Editing a minibinder against a GNAT family acetyltransferase

The target, a GNAT family acetyltransferase from Bacillota, or possibly one domain of it: MISPEIIHVNYIKKEAQTGSYCGMRYRLSKGKNEEGDCMDVTIWPEPFCFVKTPAEQKTTKQFSLTQEGCLEAVAWLNEQHKKGSYR

The starting binder, 74 residues long: SEEEEEDEEEAADGADDFTEEELEEVYRRTARVLARVEASGGPGARELARMVRRMLRKVRRRLERVRARKAAAS

Computed backbone of the complex, before any changes:
């Protein structure tokens, strides 16, 4: 399972964090919505990086750009891996 | 190769607003995660460890950049 300790909100505010877990790739980055800053969390299946992966293979969900949002994001990542057809 | 391209793209990110202290803390926390992942040995531990090591390398590159900038500014 992906550990919430590898996700650092103060890092994400300045630079995206990417990773991979058993066939699922993910990217956490600073995003924006109508209410202000948020955290965009995108997942897609291996083998390509974010830039080279077609948009139709990506799923994005937004979370608060806070420590609580990071915990929710990790829970969502682990839930998506568990439900998905990954390794 | 795709992982190498992803590393190169992220390594080129110009995040100069990190402080040395911030990056040292991120490195320490991430290193603790690596130790736990390697000790667990469960399914996917090898892949997670590989990605955590990639994060450590990226953080180290950022830290070296900040240290060089501070040395140049003094």
């Amino acid at each position: 399972m992906i550990s919430p300790e590898i996700i650092h909100v103060n890092y994400i505010k300045k630079e995206a964090q990417t990773g991979s877990y058993c066939g699922m790739r993910y990217r956490l980055s600073k995003g924006k919505n109508e209410e202000g800053d948020c955290m965009d969390v995108t997942i897609w299946p291996e083998p390509f990086c974010f830039v080279k992966t077609p948009a139709e293979q990506k799923t994005t969900k937004q979370f608060s750009l806070t420590q609580e949002g990071c915990l929710e994001a990790v829970a969502w990542l682990n839930e998506q891996h568990k439900k998905g057809s990954y390794r | 190769s795709e992982e190498e391209e992803e590393d190169e793209e992220e390594a080129a990110d110009g995040a100069d607003d990190f402080t040395e202290e911030e990056l040292e803390e991120v490195y320490r926390r991430t290193a603790r995660v690596l130790a736990r992942v390697e000790a667990s040995g469960g399914p996917g531990a090898r892949e997670l460890a590989r990605m955590v090591r990639r994060m450590l390398r990226k953080v180290r590159r950022r830290l070296e950049r900040v240290r060089a900038r501070k040395a140049a500014a003094s």

The site ran from a target helix bearing E5, I6, Y11 and K14, with H8 alongside, through E15 and the strand from Q17 to Y21, and out to R25, F48 to K52, and R87. The binder met it with three helices and their connecting loops. The structures were all modeled, so every effect on binding described here is a prediction rather than a measurement.

The first candidate was E2I/F18T. Binder E2, in helix 1, had rested on target F48, and F18, in the following loop, on target Y11, K14 and E15. Predicted affinity fell sharply. The binder could no longer be placed reliably, so there were no new contacts to read, and neither edit could be singled out.

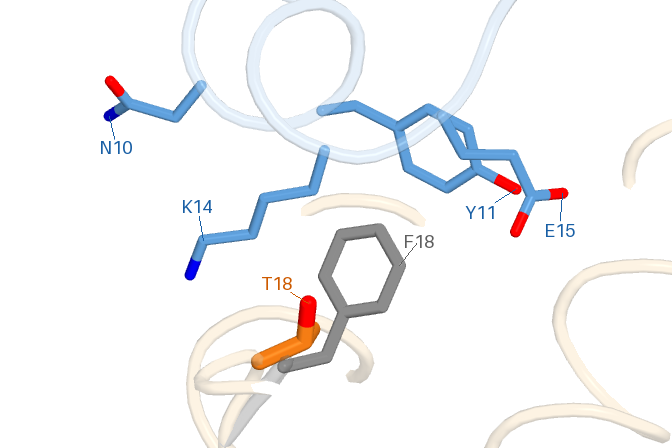
F18T overlaid on the earlier pose, with the old side chain gray, the new one orange, and target N10, Y11, K14 and E15 blue. Throughout, dashed lines are the polar contacts of just the one model drawn; a bond that most other predictions lack is treated as absent in the text.

V26I/M55F changed a helix 2 valine lying against target H8 and Y11 and a helix 3 methionine against target Y11 and Q17. It ranked higher and became the working design. I26 kept the same partners, while F55 added target H8, suggesting that a ring filled this patch better. Binder E6 and E10 lost polar links to target R25 and T18.

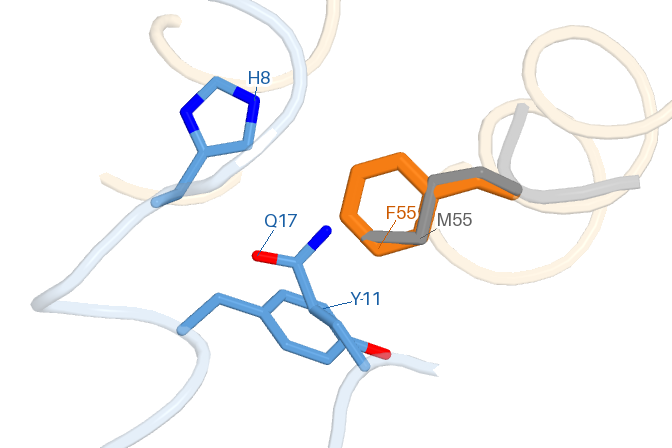
M55F beside target H8, Y11 and Q17.

In A11E/E47G, the helix 1 alanine had no steady partner, whereas E47 in helix 3 touched target Y21, hydrogen-bonded to the C22 backbone and paired with R87. Computed binding went down. E11 only grazed target E15, and glycine held none of the old contacts, which was the likelier cost.

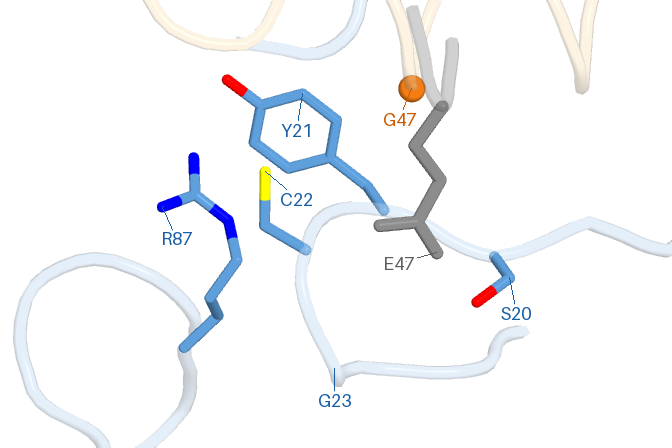
E47G near target Y21, C22 and R87.

A11K/K58Y altered the same alanine along with a helix 3 lysine that formed a salt bridge with target E15. The pair was predicted to be very harmful. K11 found no lasting partner, and Y58 lay against target Y11 and E15, hydrogen-bonding to the latter. A neutral hydroxyl may have been a poor substitute for a positive charge.

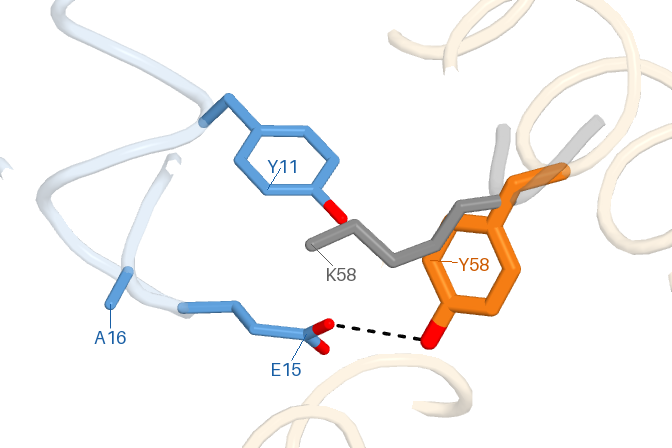
K58Y with target Y11, E15 and A16.

E6D/E47K shortened a helix 1 glutamate that touched target C49 and reversed the charge facing target C22 and R87. This candidate ranked lower. D6 made no stable contact, K47 merely brushed C22, and the binder shifted. Repulsion from R87 was plausible, though the shorter reach of D6 could also have contributed.

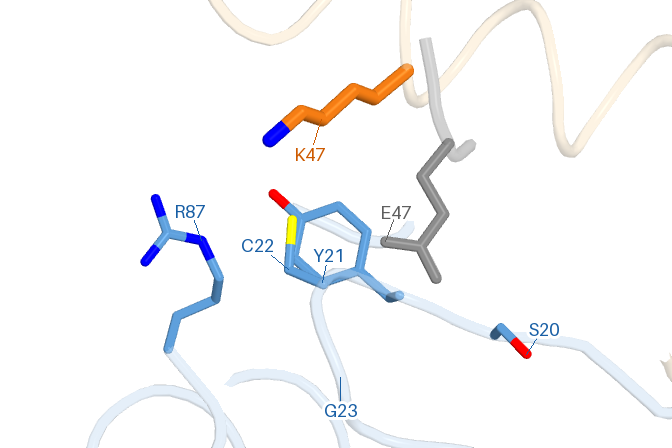
E47K near target Y21, C22 and R87.

F18N/R62H replaced the loop phenylalanine on target Y11, K14 and E15, and a helix 3 arginine paired with that same E15. Computed binding went down steeply. N18 retained only K14, and H62 offered a hydrogen bond in place of the salt bridge. Lost packing and lost charge probably both mattered.

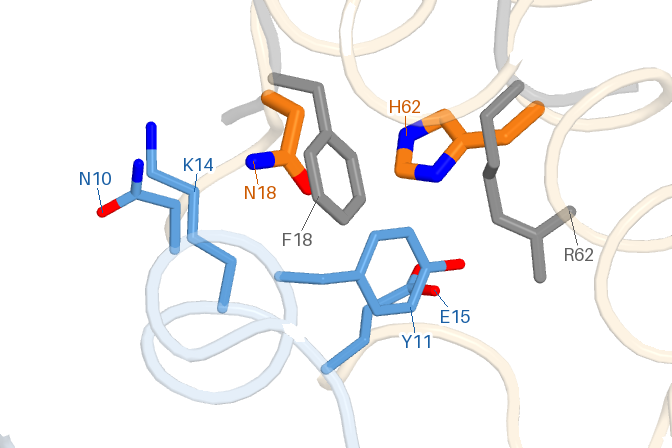
F18N/R62H with target N10, Y11, K14 and E15.

D13E/E47D lengthened an unengaged helix 1 aspartate and shortened the glutamate beside target Y21, C22 and R87. Predicted affinity rose, and both edits joined the working design. E13 formed a salt bridge with target R27, while D47 still held C22 and R87. Binder E10 regained its hydrogen bond to target T18, and binder A15 made a backbone hydrogen bond with target K14. This wider polar network may explain the gain, but the two edits were not separated.

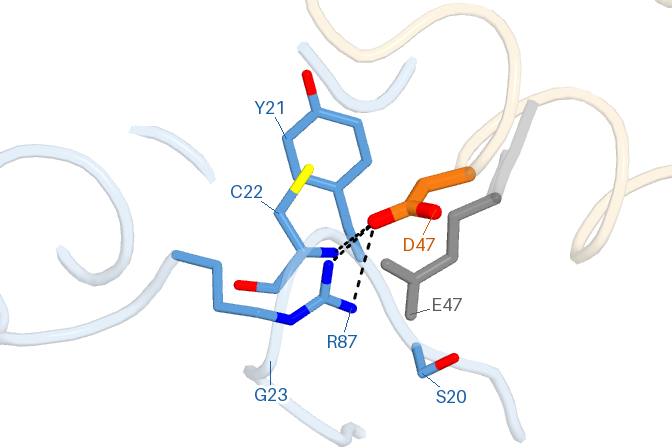
E47D beside target Y21, C22 and R87.

M51T stood alone, at a helix 3 methionine resting on target I6 and G19. It was expected to enhance affinity and was carried forward. The threonine gave up that packing and hydrogen-bonded to the backbone of target S20. A small polar side chain apparently suited this stretch of strand better than a long, flexible one.

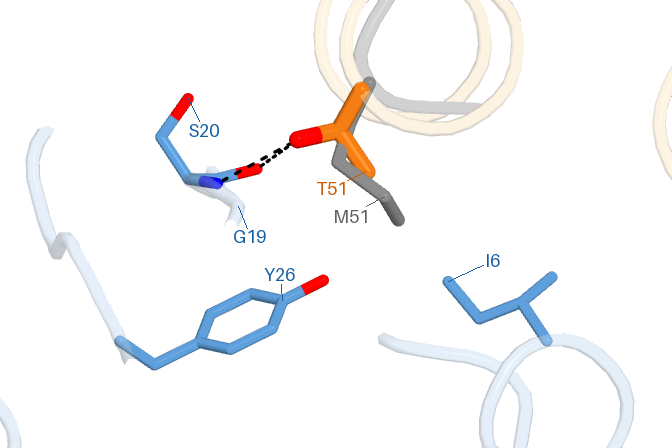
M51T among target I6, G19, S20 and Y26.

A15D/F18Y changed two loop residues, the alanine held against target K14 and the phenylalanine on target Y11, K14 and E15. It ranked far lower. D15 lost hold of K14, whereas Y18 stayed on Y11 and K14 and hydrogen-bonded to E15. Either the aspartate or the added hydroxyl could have unsettled the loop.

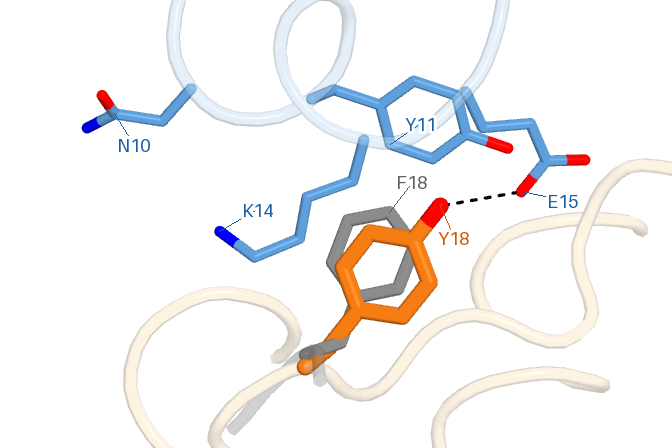
F18Y with target N10, Y11, K14 and E15.

F18K exchanged only the ring that lay on target Y11, K14 and E15. Predicted affinity fell a long way. The lysine made no steady contact, and the binder adopted a different pose. With no second edit involved, this suggested that the phenylalanine helped seat the whole binder; a positive charge near target K14 may have added to the trouble.

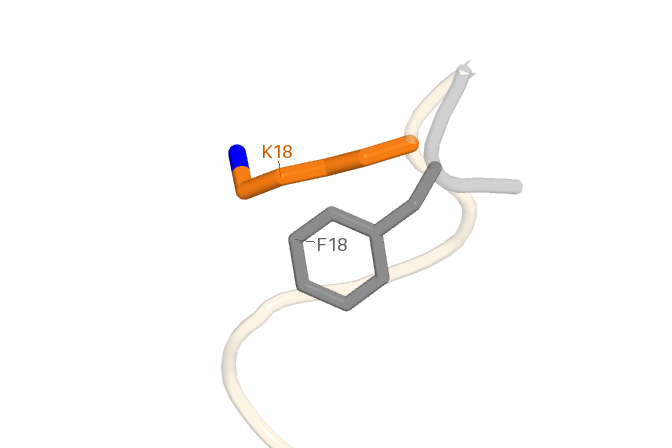
F18K, with the earlier binder overlaid on the new pose.

R62Y removed the arginine that leaned on target E15 and paired with its charge. The edit was predicted to be harmful. Y62 touched target Y11 and E15 and donated a hydrogen bond to E15. As with histidine, the salt bridge was gone, and the added aromatic packing seemed unable to compensate.

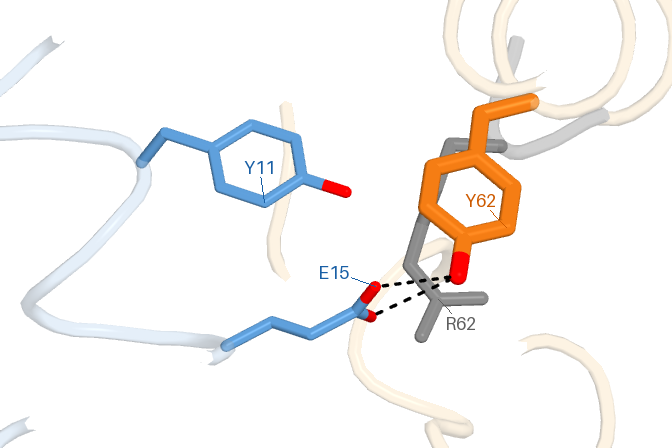
R62Y beside target Y11 and E15.

F55N put a small amide where the helix 3 ring had covered target H8, Y11 and Q17. Computed binding went down markedly. N55 only skimmed target I6, Q17 and T18, and binder L23 also came away from Y11. The asparagine was probably too small and too polar to fill the space.

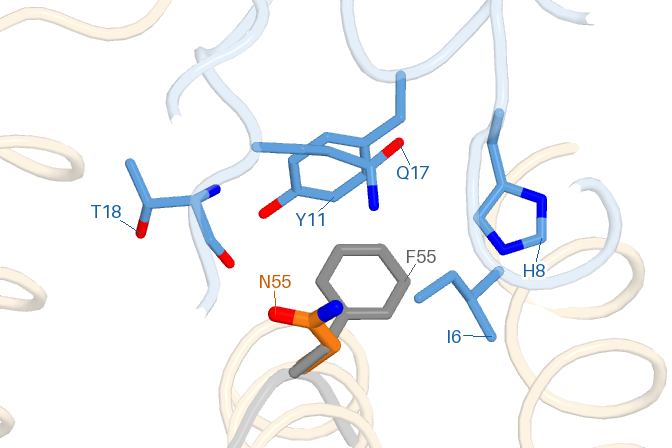
F55N among target I6, H8, Y11, Q17 and T18.

D47S neutralized the aspartate that engaged target C22 and R87. It was expected to reduce affinity. Serine preserved both the packing and the backbone hydrogen bond at C22, but not the salt bridge to R87. That pointed to the negative charge as the useful feature, in keeping with the glycine and lysine candidates.

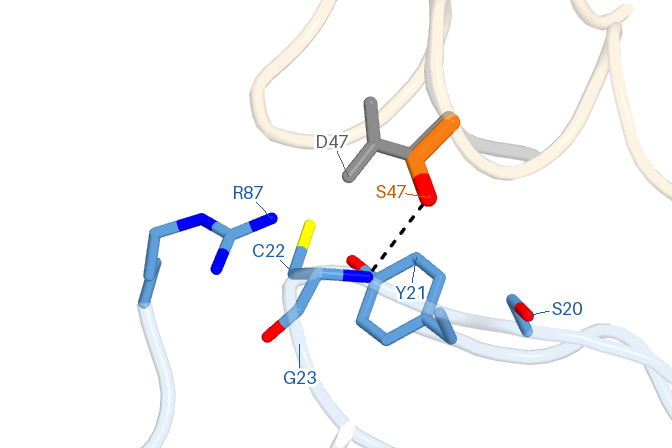
D47S near target Y21, C22 and R87.

A15Q enlarged the loop alanine that touched target K14 and bonded to it backbone to backbone. The edit was predicted to be harmless but offered no clear gain, so the working design kept alanine. Q15 made the same contacts. A backbone bond can tolerate different side chains, although this one had vanished in the candidate carrying aspartate.

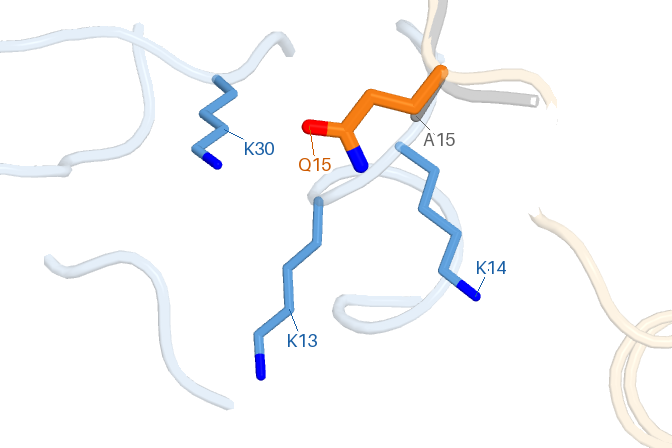
A15Q with target K13, K14 and K30.

F55M restored the original methionine in place of the ring on target H8, Y11 and Q17. The candidate ranked lower. M55 reached Y11 and Q17 but not H8. Because binder I26 was still present, this isolated a contribution from the phenylalanine, most likely through its broader packing surface.

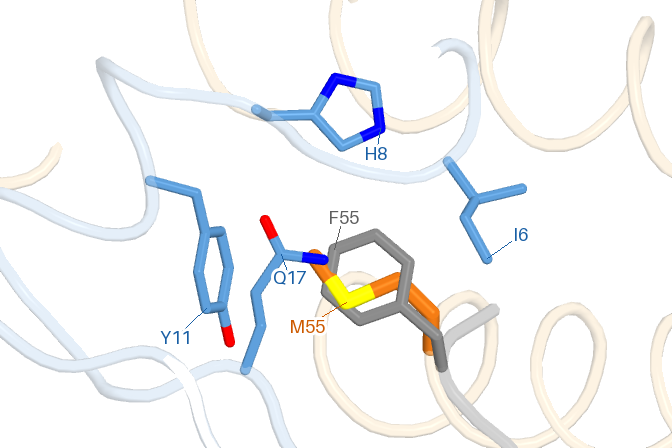
F55M among target I6, H8, Y11 and Q17.

R36Q/V59M edited a helix 2 arginine paired with target E5 and a helix 3 valine at the fringe of target Y11. Together they were expected to reduce affinity greatly. Q36 scarcely reached E5, while M59 settled against Y11, and binder E10 lost its salt bridge to target R27. The missing charge pairs were a likely cause, though crowding by methionine could not be excluded.

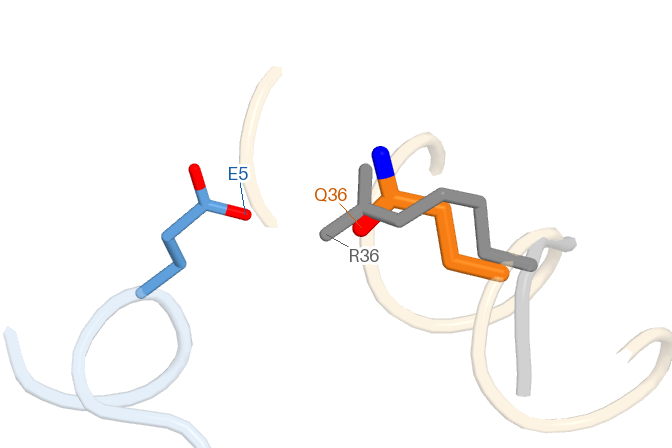
R36Q opposite target E5.

L23F introduced a ring at a helix 2 leucine that sat against target Y11. It was predicted to be strongly harmful. Despite its size, F23 made only glancing contact with Y11, and binder K58 stopped packing against target E15. The rigid ring perhaps could not fit where the branched leucine had.

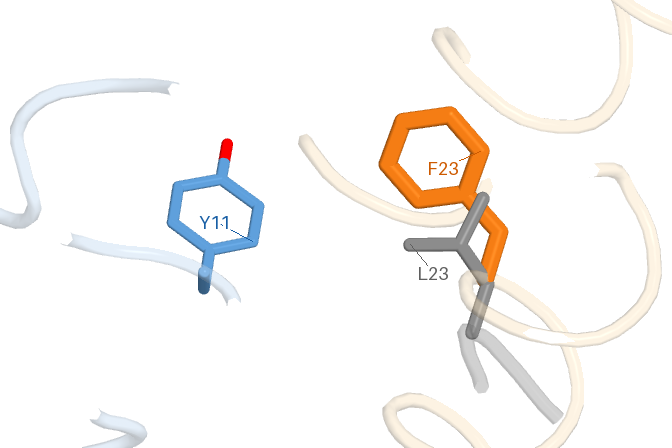
L23F beside target Y11.

F18A/R50M trimmed away the loop ring on target Y11, K14 and E15 and replaced a helix 3 arginine that only just reached target S20. Predicted affinity fell steeply. A18 kept a faint contact with K14, and M50 had no steady partner. Given the other edits at position 18, loss of the ring was the more probable cause.

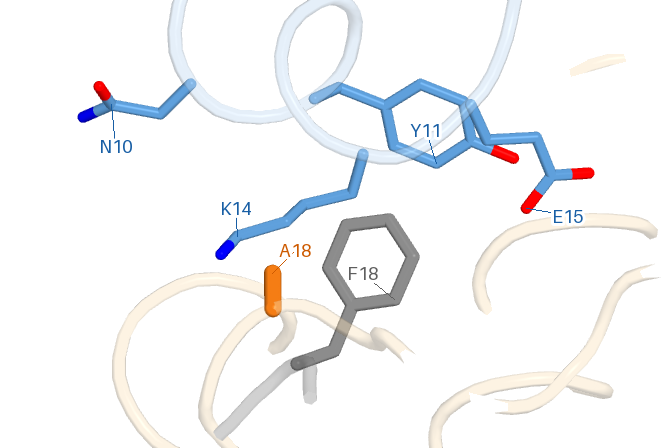
F18A with target N10, Y11, K14 and E15.

E10W/V33R changed a helix 1 glutamate that engaged target A16, T18 and R27, and a helix 2 valine on target E5 and I6. Computed binding went down. R33 kept both neighbors and added a salt bridge to E5, but W10 held nothing steadily, and binder A15 lost its backbone bond to target K14. The losses around helix 1 may have outweighed the new charge pair.

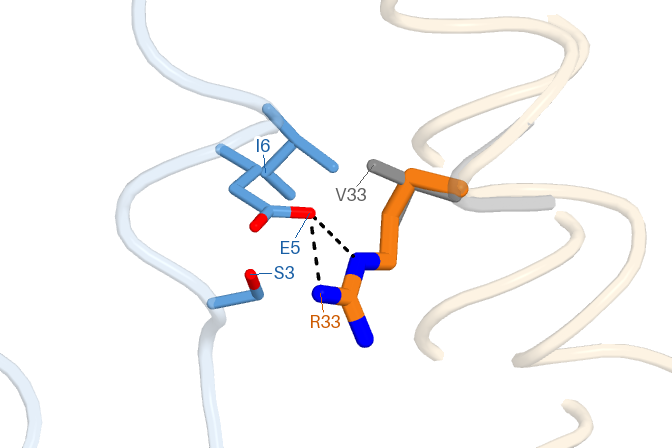
V33R near target S3, E5 and I6.

The best design overall was therefore D13E/V26I/E47D/M51T/F55 with F55 arising from M55F. It ranked far higher than the start, and its interface was modeled with confidence.

Its sequence: SEEEEEDEEEAAEGADDFTEEELEEIYRRTARVLARVEASGGPGARDLARTVRRFLRKVRRRLERVRARKAAAS

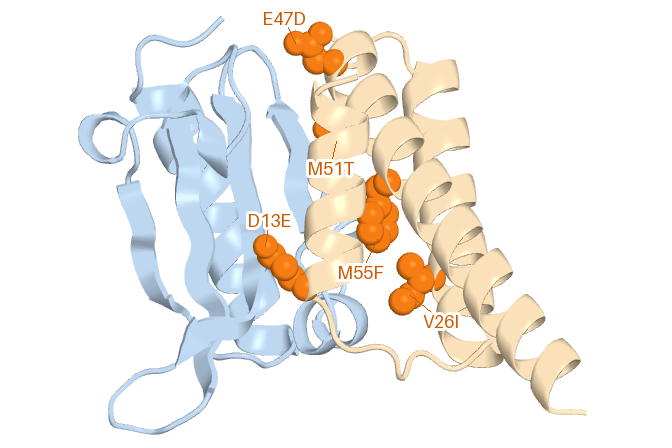
The final complex, with the target pale blue, the binder pale orange, and side chains that differ from the start as orange spheres.

For this target, the predictions favored a closely fitted hydrophobic patch around its H8 and Y11, built from phenylalanines at binder positions 18 and 55 and leucine at 23. Isoleucine at 26 belonged to that patch, though its own contribution was never isolated. Shape seemed to matter as much as bulk, since every candidate that replaced F18 ranked far lower, as did the one with a ring at 23.

Around the patch, the predictions favored complementary charges. Single edits supported an acid at binder position 47 for target R87 and arginine at 62 for target E15, along with the small, hydrogen-bonding threonine at 51 for the target S20 backbone. Paired edits suggested, less firmly, lysine at 58 for target E15, arginine at 36 for target E5, and glutamates at 6, 10 and 13 for target R25 and R27. The changes to avoid were small or polar residues in place of either phenylalanine, extra bulk at 23, and giving up a salt bridge for a neutral hydrogen bond or more packing.